The target was the bacterial fructose-specific PTS system IIB subunit.

Target sequence: MKKIVAITACPTGIAHTFMAAKALETAGKKLNYDIKVETQGATGIKNKITVQEIADADAVIFAVETKVREEERFKDKIIHKISVKEAIKNAEKAINDALAL

Starting nanobody, numbered sequentially along the chain: EVQLVESGGGVVQPGGSLRLSCAASGFTFSDYAMYWYRQAAGIERELIAAITPSGTTKYVDSVKGRFTISRDNSENTMYLQMNSLRAEDTGLYYCARGREPGGAYVSREDIDSWGQGTLVTVSS

Backbone model:
Amino acid sequence: MKKIVAITACPTGIAHTFMAAKALETAGKKLNYDIKVETQGATGIKNKITVQEIADADAVIFAVETKVREEERFKDKIIHKISVKEAIKNAEKAINDALAL
Amino acid sequence: EVQLVESGGGVVQPGGSLRLSCAASGFTFSDYAMYWYRQAAGIERELIAAITPSGTTKYVDSVKGRFTISRDNSENTMYLQMNSLRAEDTGLYYCARGREPGGAYVSREDIDSWGQGTLVTVSS
């Protein structure tokens, strides 16, 4: 089973951050993948991705409008970076593009 | 100052091989993802391969199985071994570095430094 980790982050729009996270989670489950989505916002980091989960990941997605906090965790990964809006609009495409990397 | 110097380009027949090198200086090479881009006439620069600081690699489909990206962090050098070359591989090959230390982003917007390019011509 493919394992996907993603970060969503928006500097002012908490709703957009969660909408992107939900879109990615829903798309990942529909595609029969194991997906974990961390959100970063004004209230901090939620559902934080562990170092082991990063190491095991087949794809990494940053759906972000701001700098990712603790980005050094991903120094060994190939990262598919998109906007929060694109993740909301086309989550399945984002996942398939990330896996094709 | 960041410097990236490509070498190893040349003229080769279809089916031939070339090995490109990128000598890097002015930064902590081992902390950065590195990239090879290619530019053919009339086409924008395109990513062909990426390599993370620890050596994880990614290739576009058109070069998978034919090209191998590698790095030697002790020599501050990245390589591209190109086998089974085709006419469509003709172009200017650029070494590139990402904007920040860390993982490899596969978007041109995340590239902050480029070499001068080395020309590869595949002709019969």

All structures here were predicted, and every binding outcome was computed from them rather than measured.

The first step made Gly102→Tyr, Tyr105→Gln and Asp110→Trp in CDR3 of the starting nanobody, the initial template. Gly102 had grazed target Lys75, and Asp110 had formed a salt bridge with target Lys81. Tyr105 had lain against target Phe62, Ile79 and Lys81 while hydrogen-bonding to Glu71. Predicted affinity decreased relative to the template, which was kept. The variant could not be placed reliably; losing the aromatic packing and the charge pair were both plausible causes.

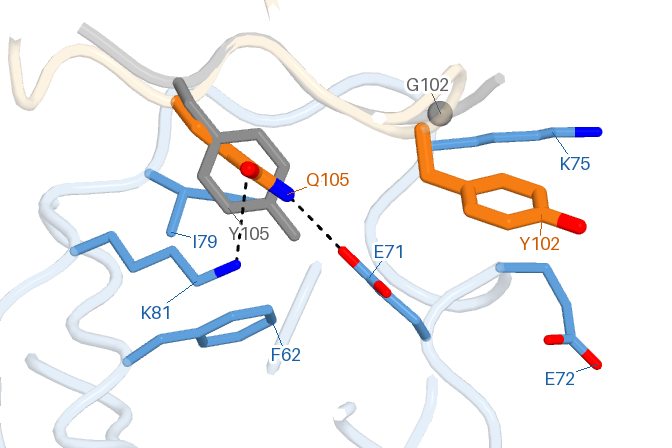
Tyr105→Gln and Gly102→Tyr near target Phe62, Glu71, Lys75, Ile79 and Lys81, with old side chains gray, new ones orange and target residues blue. Dashes in these pictures mark polar contacts in a single prediction; the discussion ignores those that don't recur across predictions.

Next came Gly103→Glu, Ala104→Gln and Tyr105→His. Gly103 had skimmed target Phe74, Lys75, Lys77 and Ile79, Ala104 had paired its backbone with target Lys77 and Ile79, and Tyr105 had covered the Phe62 patch. Checked in silico, the set looked like a downgrade and was dropped. No dependable pose emerged. Histidine may have covered the patch poorly, or the glutamate may have been repelled by target Glu71.

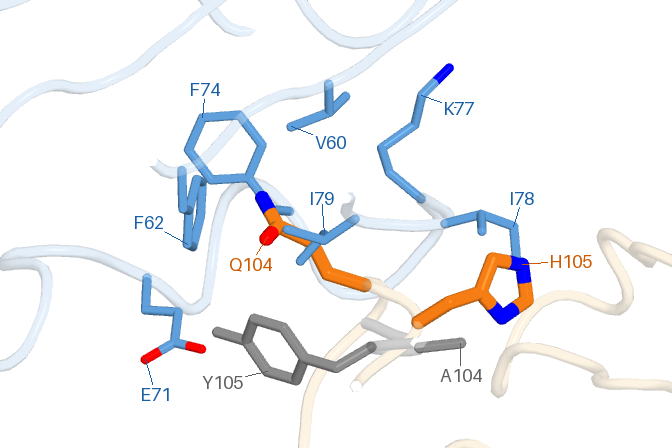
Tyr105→His and Ala104→Gln laid onto the template's pose, near target Phe62, Glu71, Lys77 and Ile79.

Thr52→Tyr and Ser54→Arg in CDR2 were combined with Tyr105→Glu. Both CDR2 residues had rested on target Asp76, Ser54 with a hydrogen bond, while Tyr105 had met target Phe62, Ile79 and Lys81. The variant was predicted to bind less avidly than the template and was set aside. Its placement was uncertain. A carboxylate probably suited the hydrophobic patch badly, though crowding in CDR2 could also have contributed.

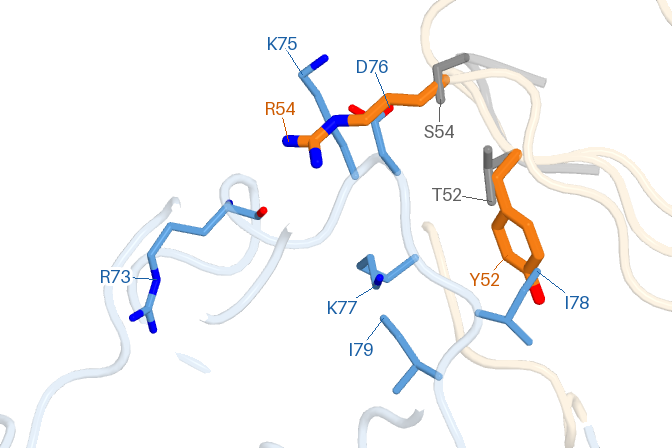
Ser54→Arg and Thr52→Tyr laid onto the template's pose, near target Lys75, Asp76 and Ile78.

Pro53→Ala altered a CDR2 residue that had only brushed target Lys75. The bottom line was predicted binding essentially unaffected, and the template stayed. Alanine brushed Lys75 in the same way, and binder Glu100 gained packing against target Lys67. The loop apparently did not need the rigid proline ring to present its neighboring residues.

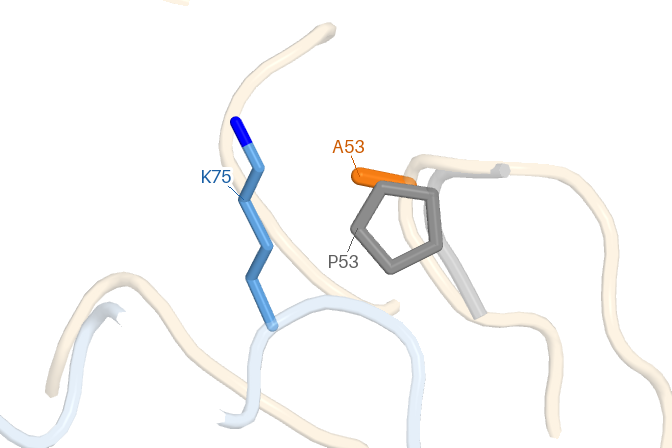
Pro53→Ala beside target Lys75.

Thr52→Gly, Ala104→Leu and Asp110→Pro followed. The old residues had respectively touched target Asp76, paired with the backbone of Lys77 and Ile79, and bridged to Lys81. As modeled, the combination appeared to impair binding and was not kept. There was no trustworthy pose to inspect. Glycine and proline removed contacting groups and leucine added bulk where the backbones met, so any of them might have been responsible.

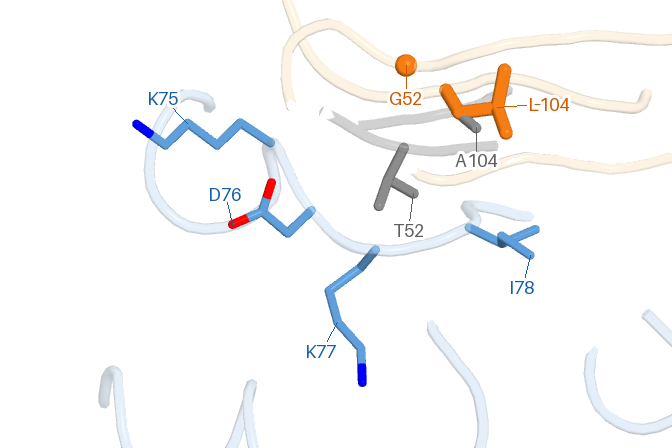
Ala104→Leu and Thr52→Gly near target Lys75, Asp76, Lys77 and Ile78.

Ser54→His replaced the CDR2 serine that had touched and hydrogen-bonded to target Asp76. Predicted affinity was maintained, and the template was unchanged. Histidine lay against target Lys75 and Asp76 without that bond, while binder Thr52 and Thr56 gained hydrogen bonds to Asp76. The neighbors seemed to compensate for the missing hydroxyl.

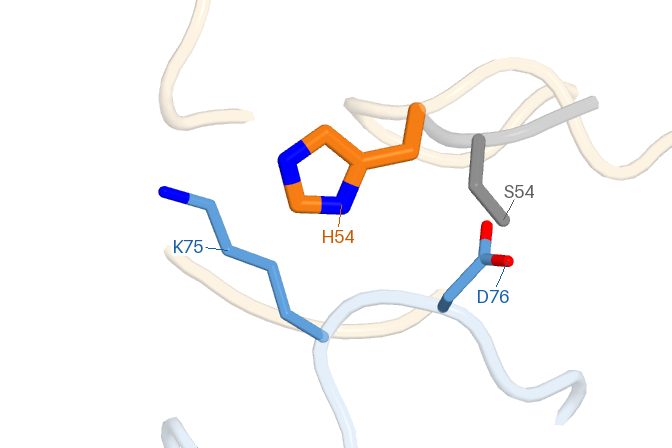
Ser54→His beside target Lys75 and Asp76.

Glu100→Asp shortened the CDR3 acid that had formed a salt bridge with target Lys67. In silico it looked like a wash, so glutamate stayed. Aspartate made no lasting contact with the target, presumably for lack of reach. The bridge therefore seemed to contribute little, as is common for charge pairs that compete with water.

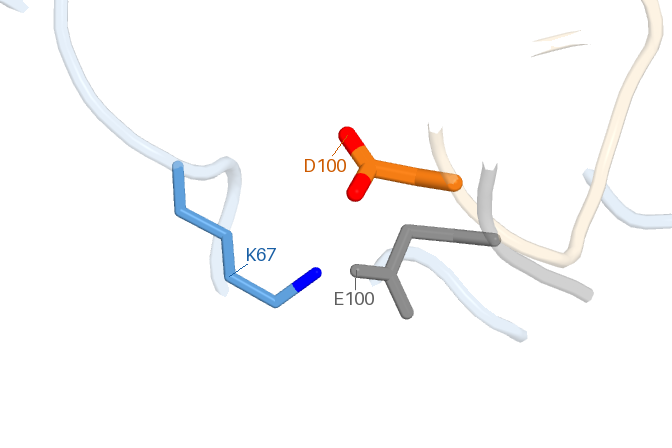
Glu100→Asp with target Lys67.

Glu100→Thr, Gly103→Ala and Tyr105→Trp were made together. Glu100 had paired with target Lys67, Gly103 had lightly met the target loop around Lys75, and Tyr105 had both covered the Phe62 patch and bonded to Glu71. The variant was expected to bind less avidly than the template and was discarded. Its pose was unresolved. Tryptophan, though aromatic, was larger and lacked the tyrosine hydroxyl, a possible cause that this step did not isolate.

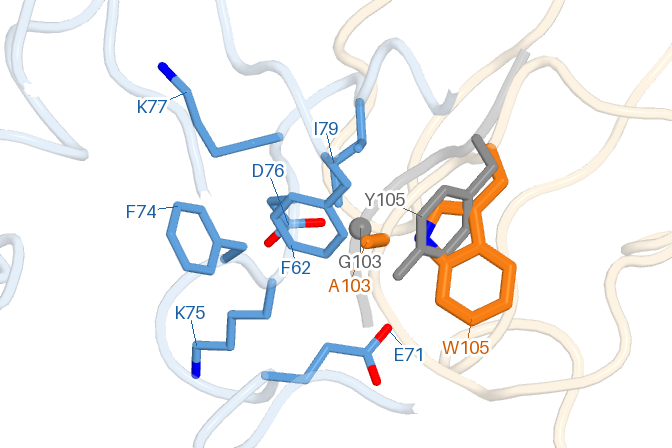
Tyr105→Trp and Gly103→Ala near target Phe62, Glu71, Phe74, Lys75 and Ile79.

Thr56→Tyr changed the CDR2 residue that had hydrogen-bonded to the backbone of target Asp76. The computed bottom line was poorer binding, and threonine was retained. No reliable complex was obtained. The long aromatic side chain probably could not put its hydroxyl where the short threonine had, close against the target loop.

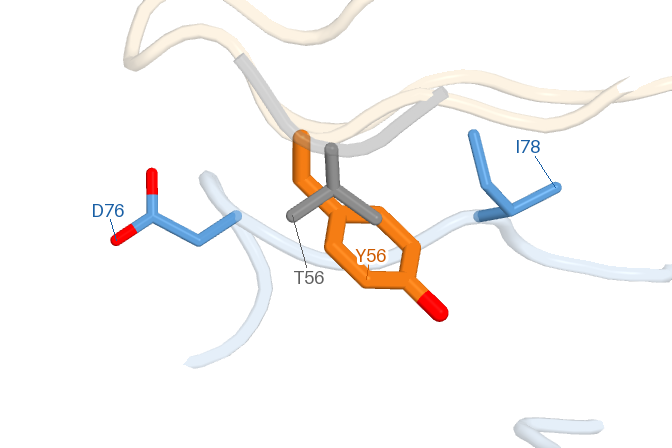
Thr56→Tyr near target Asp76 and Ile78.

Thr52→Gln lengthened the CDR2 side chain that had sat against target Asp76. When modeled, it appeared to impair binding and was not carried forward. With the pose in doubt, contacts offered no explanation, but a compact, branched residue may have fitted this spot better than a long, flexible amide.

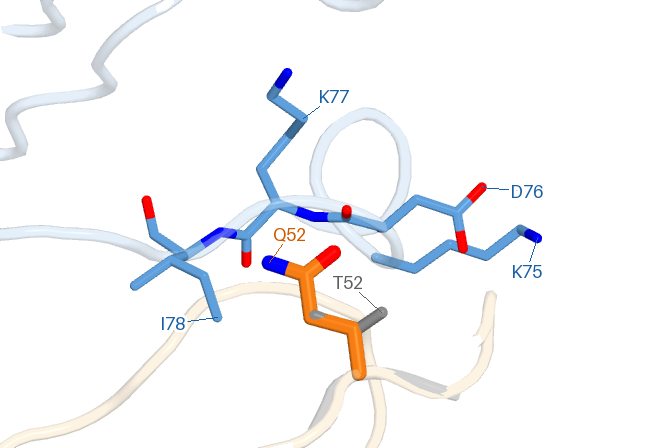
Thr52→Gln laid onto the template's pose, near target Lys75, Asp76, Lys77 and Ile78.

Val106→Tyr was made in CDR3, where valine had leaned on target Leu101 and shared a backbone hydrogen bond with Ile79. Predicted affinity held at about the level of the template, which remained in place. Tyrosine still touched Leu101, but the backbone bond disappeared, as did a like-charge approach between binder Arg99 and target Lys81. These changes may have offset each other.

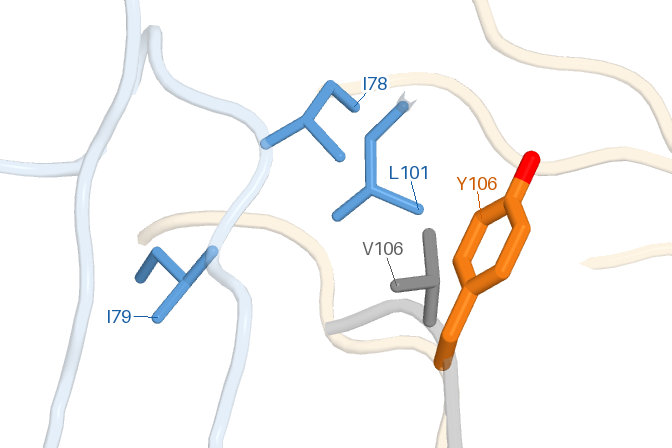
Val106→Tyr near target Ile78, Ile79 and Leu101.

Thr56→Asn returned to the CDR2 residue bonded to the backbone of target Asp76. Checked computationally, it looked like an even trade and was not adopted. Asparagine kept that hydrogen bond, and binder Tyr105 gained packing against target Glu71. Taken with the tyrosine result, this suggested that position 56 needed a small polar group, though not necessarily threonine.

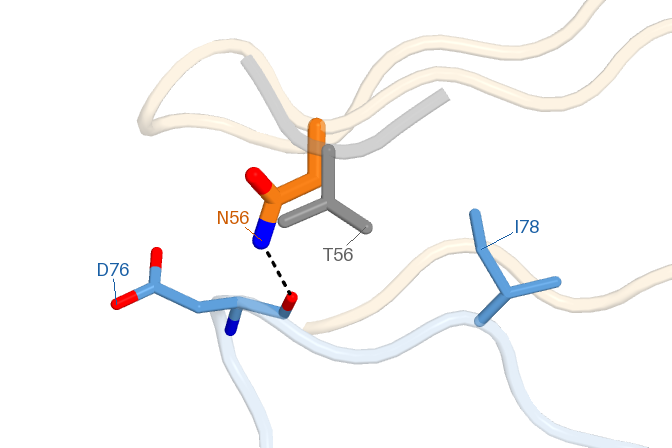
Thr56→Asn near target Asp76 and Ile78.

Val106→Thr exchanged a methyl for a hydroxyl on the residue that had touched target Leu101 and paired with the Ile79 backbone. The variant was predicted to bind more avidly and became the template. Threonine kept the Leu101 contact, but the backbone bond was absent from this model, so the contacts did not explain the gain. A valine-like shape with some polarity may have suited the edge of the target strand.

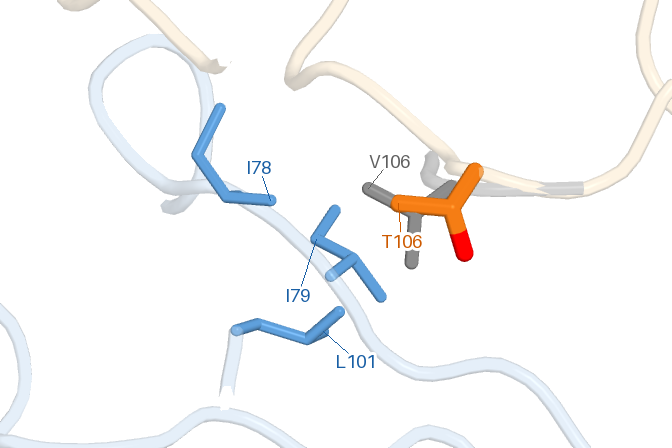
Val106→Thr near target Ile78, Ile79 and Leu101.

Lys58→Trp, Pro101→Tyr and Ala104→Gln were made on the Thr106 template. Binder Lys58, in CDR2, had lain along target Ile78 and Leu101, and Ala104 had paired with the target backbone at Lys77 and Ile79. Binder Pro101 had made no steady contact. The prediction came down to much poorer binding, and the set was dropped. No credible pose remained. Added bulk at 58 or 104 could have held the backbones apart, although the effects were inseparable.

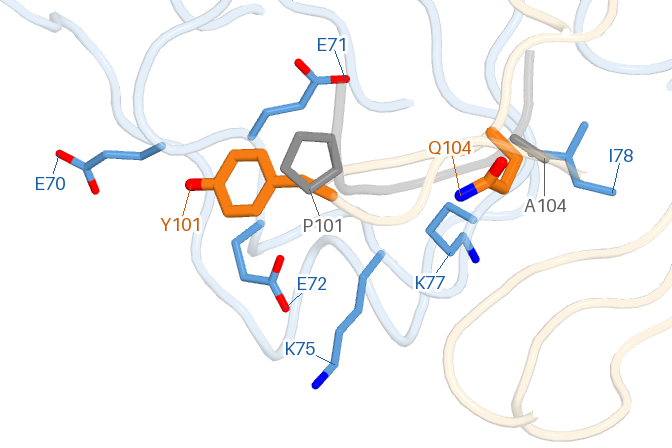
Ala104→Gln and Pro101→Tyr near target Glu71, Glu72, Lys75, Lys77 and Ile78.

Asp110→Gly removed the CDR3 side chain that had pressed against target Lys81 and formed a salt bridge with it. In the model this appeared to impair binding, so aspartate stayed. Glycine made no persistent target contact, although binder Thr106 regained its backbone bond with target Ile79. This bridge seemed to matter more than the one to target Lys67, though glycine might also have loosened the loop.

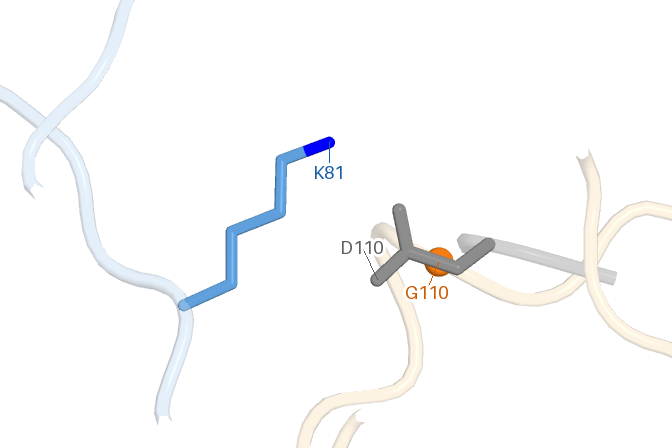
Asp110→Gly with target Lys81.

Lys58→Phe, Ala104→Tyr and Asp110→Tyr introduced aromatic rings in both loops. Lys58 had contacted target Ile78 and Leu101, Ala104 the backbone of Lys77 and Ile79, and Asp110 the charge of Lys81. Predicted affinity fell sharply against the template, which was retained. The binder found no convincing position. Losing the acid probably contributed, given the previous step, and a ring at 104 may have obstructed backbone pairing.

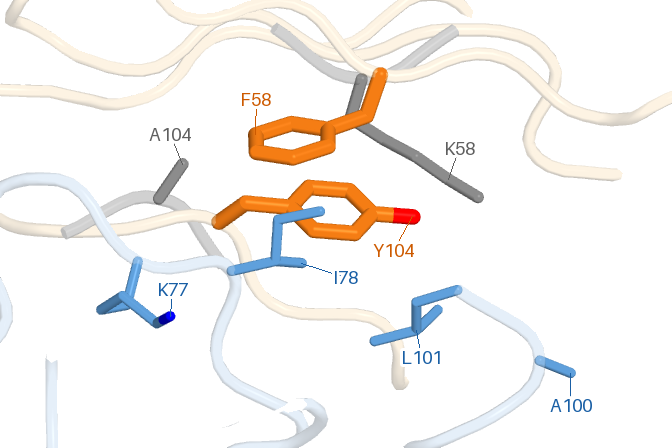
Ala104→Tyr and Lys58→Phe near target Lys77, Ile78, Ala100 and Leu101.

Gly103→Val added a side chain where CDR3 had only skimmed target Phe74, Lys75, Lys77 and Ile79. Checked in silico, it looked like an upgrade and joined Thr106 in the template. Valine settled against target Glu71. Binder Leu47, in the framework, now touched target Leu101, Thr52 reached target Ile78, and Lys58 bonded to the backbone of target Asp58. The bridge from Glu100 to target Lys67 and the backbone bond from Ala104 to target Lys77 were lost. The binder seemed to have reseated itself with broader packing.

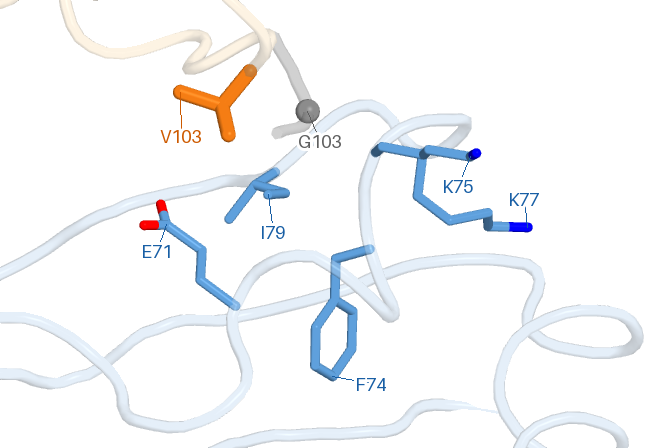
Gly103→Val near target Glu71, Phe74, Lys75, Lys77 and Ile79.

Ser54→Gly, Gly102→Glu and Val103→Arg were then combined. Ser54 had hydrogen-bonded to target Asp76, Gly102 had grazed target Lys75, and Val103 had rested on target Glu71. The bottom line was improved predicted binding, and all three entered the template. Arginine kept the packing against Glu71 and formed salt bridges with target Glu71 and Glu72. Gly54 had no steady contact, Glu102 still only grazed Lys75, and a like-charge approach between binder Glu100 and target Glu71 disappeared. Charge pairing by arginine was a plausible reason, but no variant tested it alone.

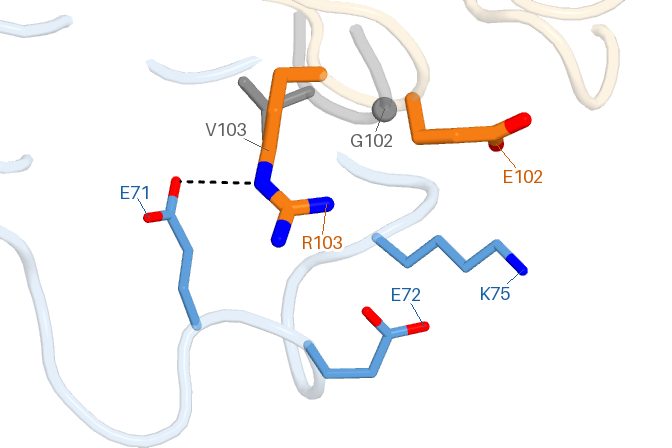
Val103→Arg and Gly102→Glu near target Glu71, Glu72 and Lys75.

The best design of the series carried Ser54→Gly, Gly102→Glu, Gly103→Arg and Val106→Thr. It ranked far above the start in predicted binding, with moderate confidence in its modeled interface.

Final sequence: EVQLVESGGGVVQPGGSLRLSCAASGFTFSDYAMYWYRQAAGIERELIAAITPGGTTKYVDSVKGRFTISRDNSENTMYLQMNSLRAEDTGLYYCARGREPERAYTSREDIDSWGQGTLVTVSS

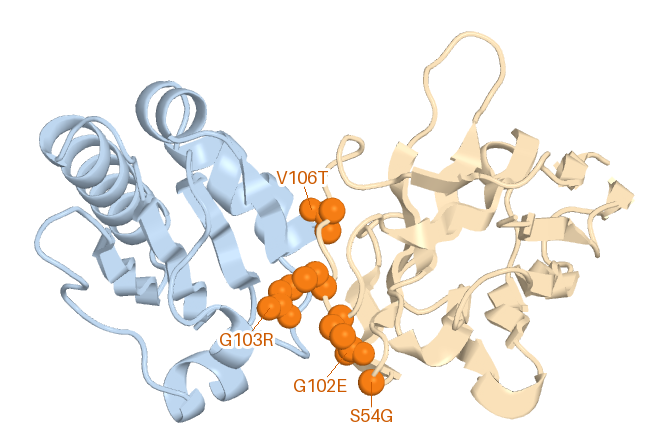
The whole final complex, with the target pale blue, the binder pale orange and side chains that differ from the start as orange spheres.

Overall, the predictions favored a CDR3 lying along the target strand at Ile79, with binder Ala104 and Thr106 both pairing with that backbone in the final model. Thr106 there also hydrogen-bonded to target His80 and touched Leu101, supporting a small, branched, polar residue. Tyr105 supplied a ring for target Phe62, Ile79 and Lys81 and a hydroxyl for Glu71. Complementary charges flanked this core, with Arg103 facing target Glu71 and Glu72 and Asp110 facing target Lys81. In CDR2, the models preferred compact Thr52 and either threonine or asparagine at 56, beside target Asp76. Binder Lys58 and framework Leu47 and Val60 gathered around target Leu101.

Binder positions 53, 54 and 100 tolerated the single substitutions tried. The predictions disfavored glutamine at 52, tyrosine at 56 and removal of the acid at 110. Every variant that enlarged Ala104 or replaced Tyr105 also ranked lower. Those changes always came with others, but the models pointed toward keeping 104 small and 105 a tyrosine.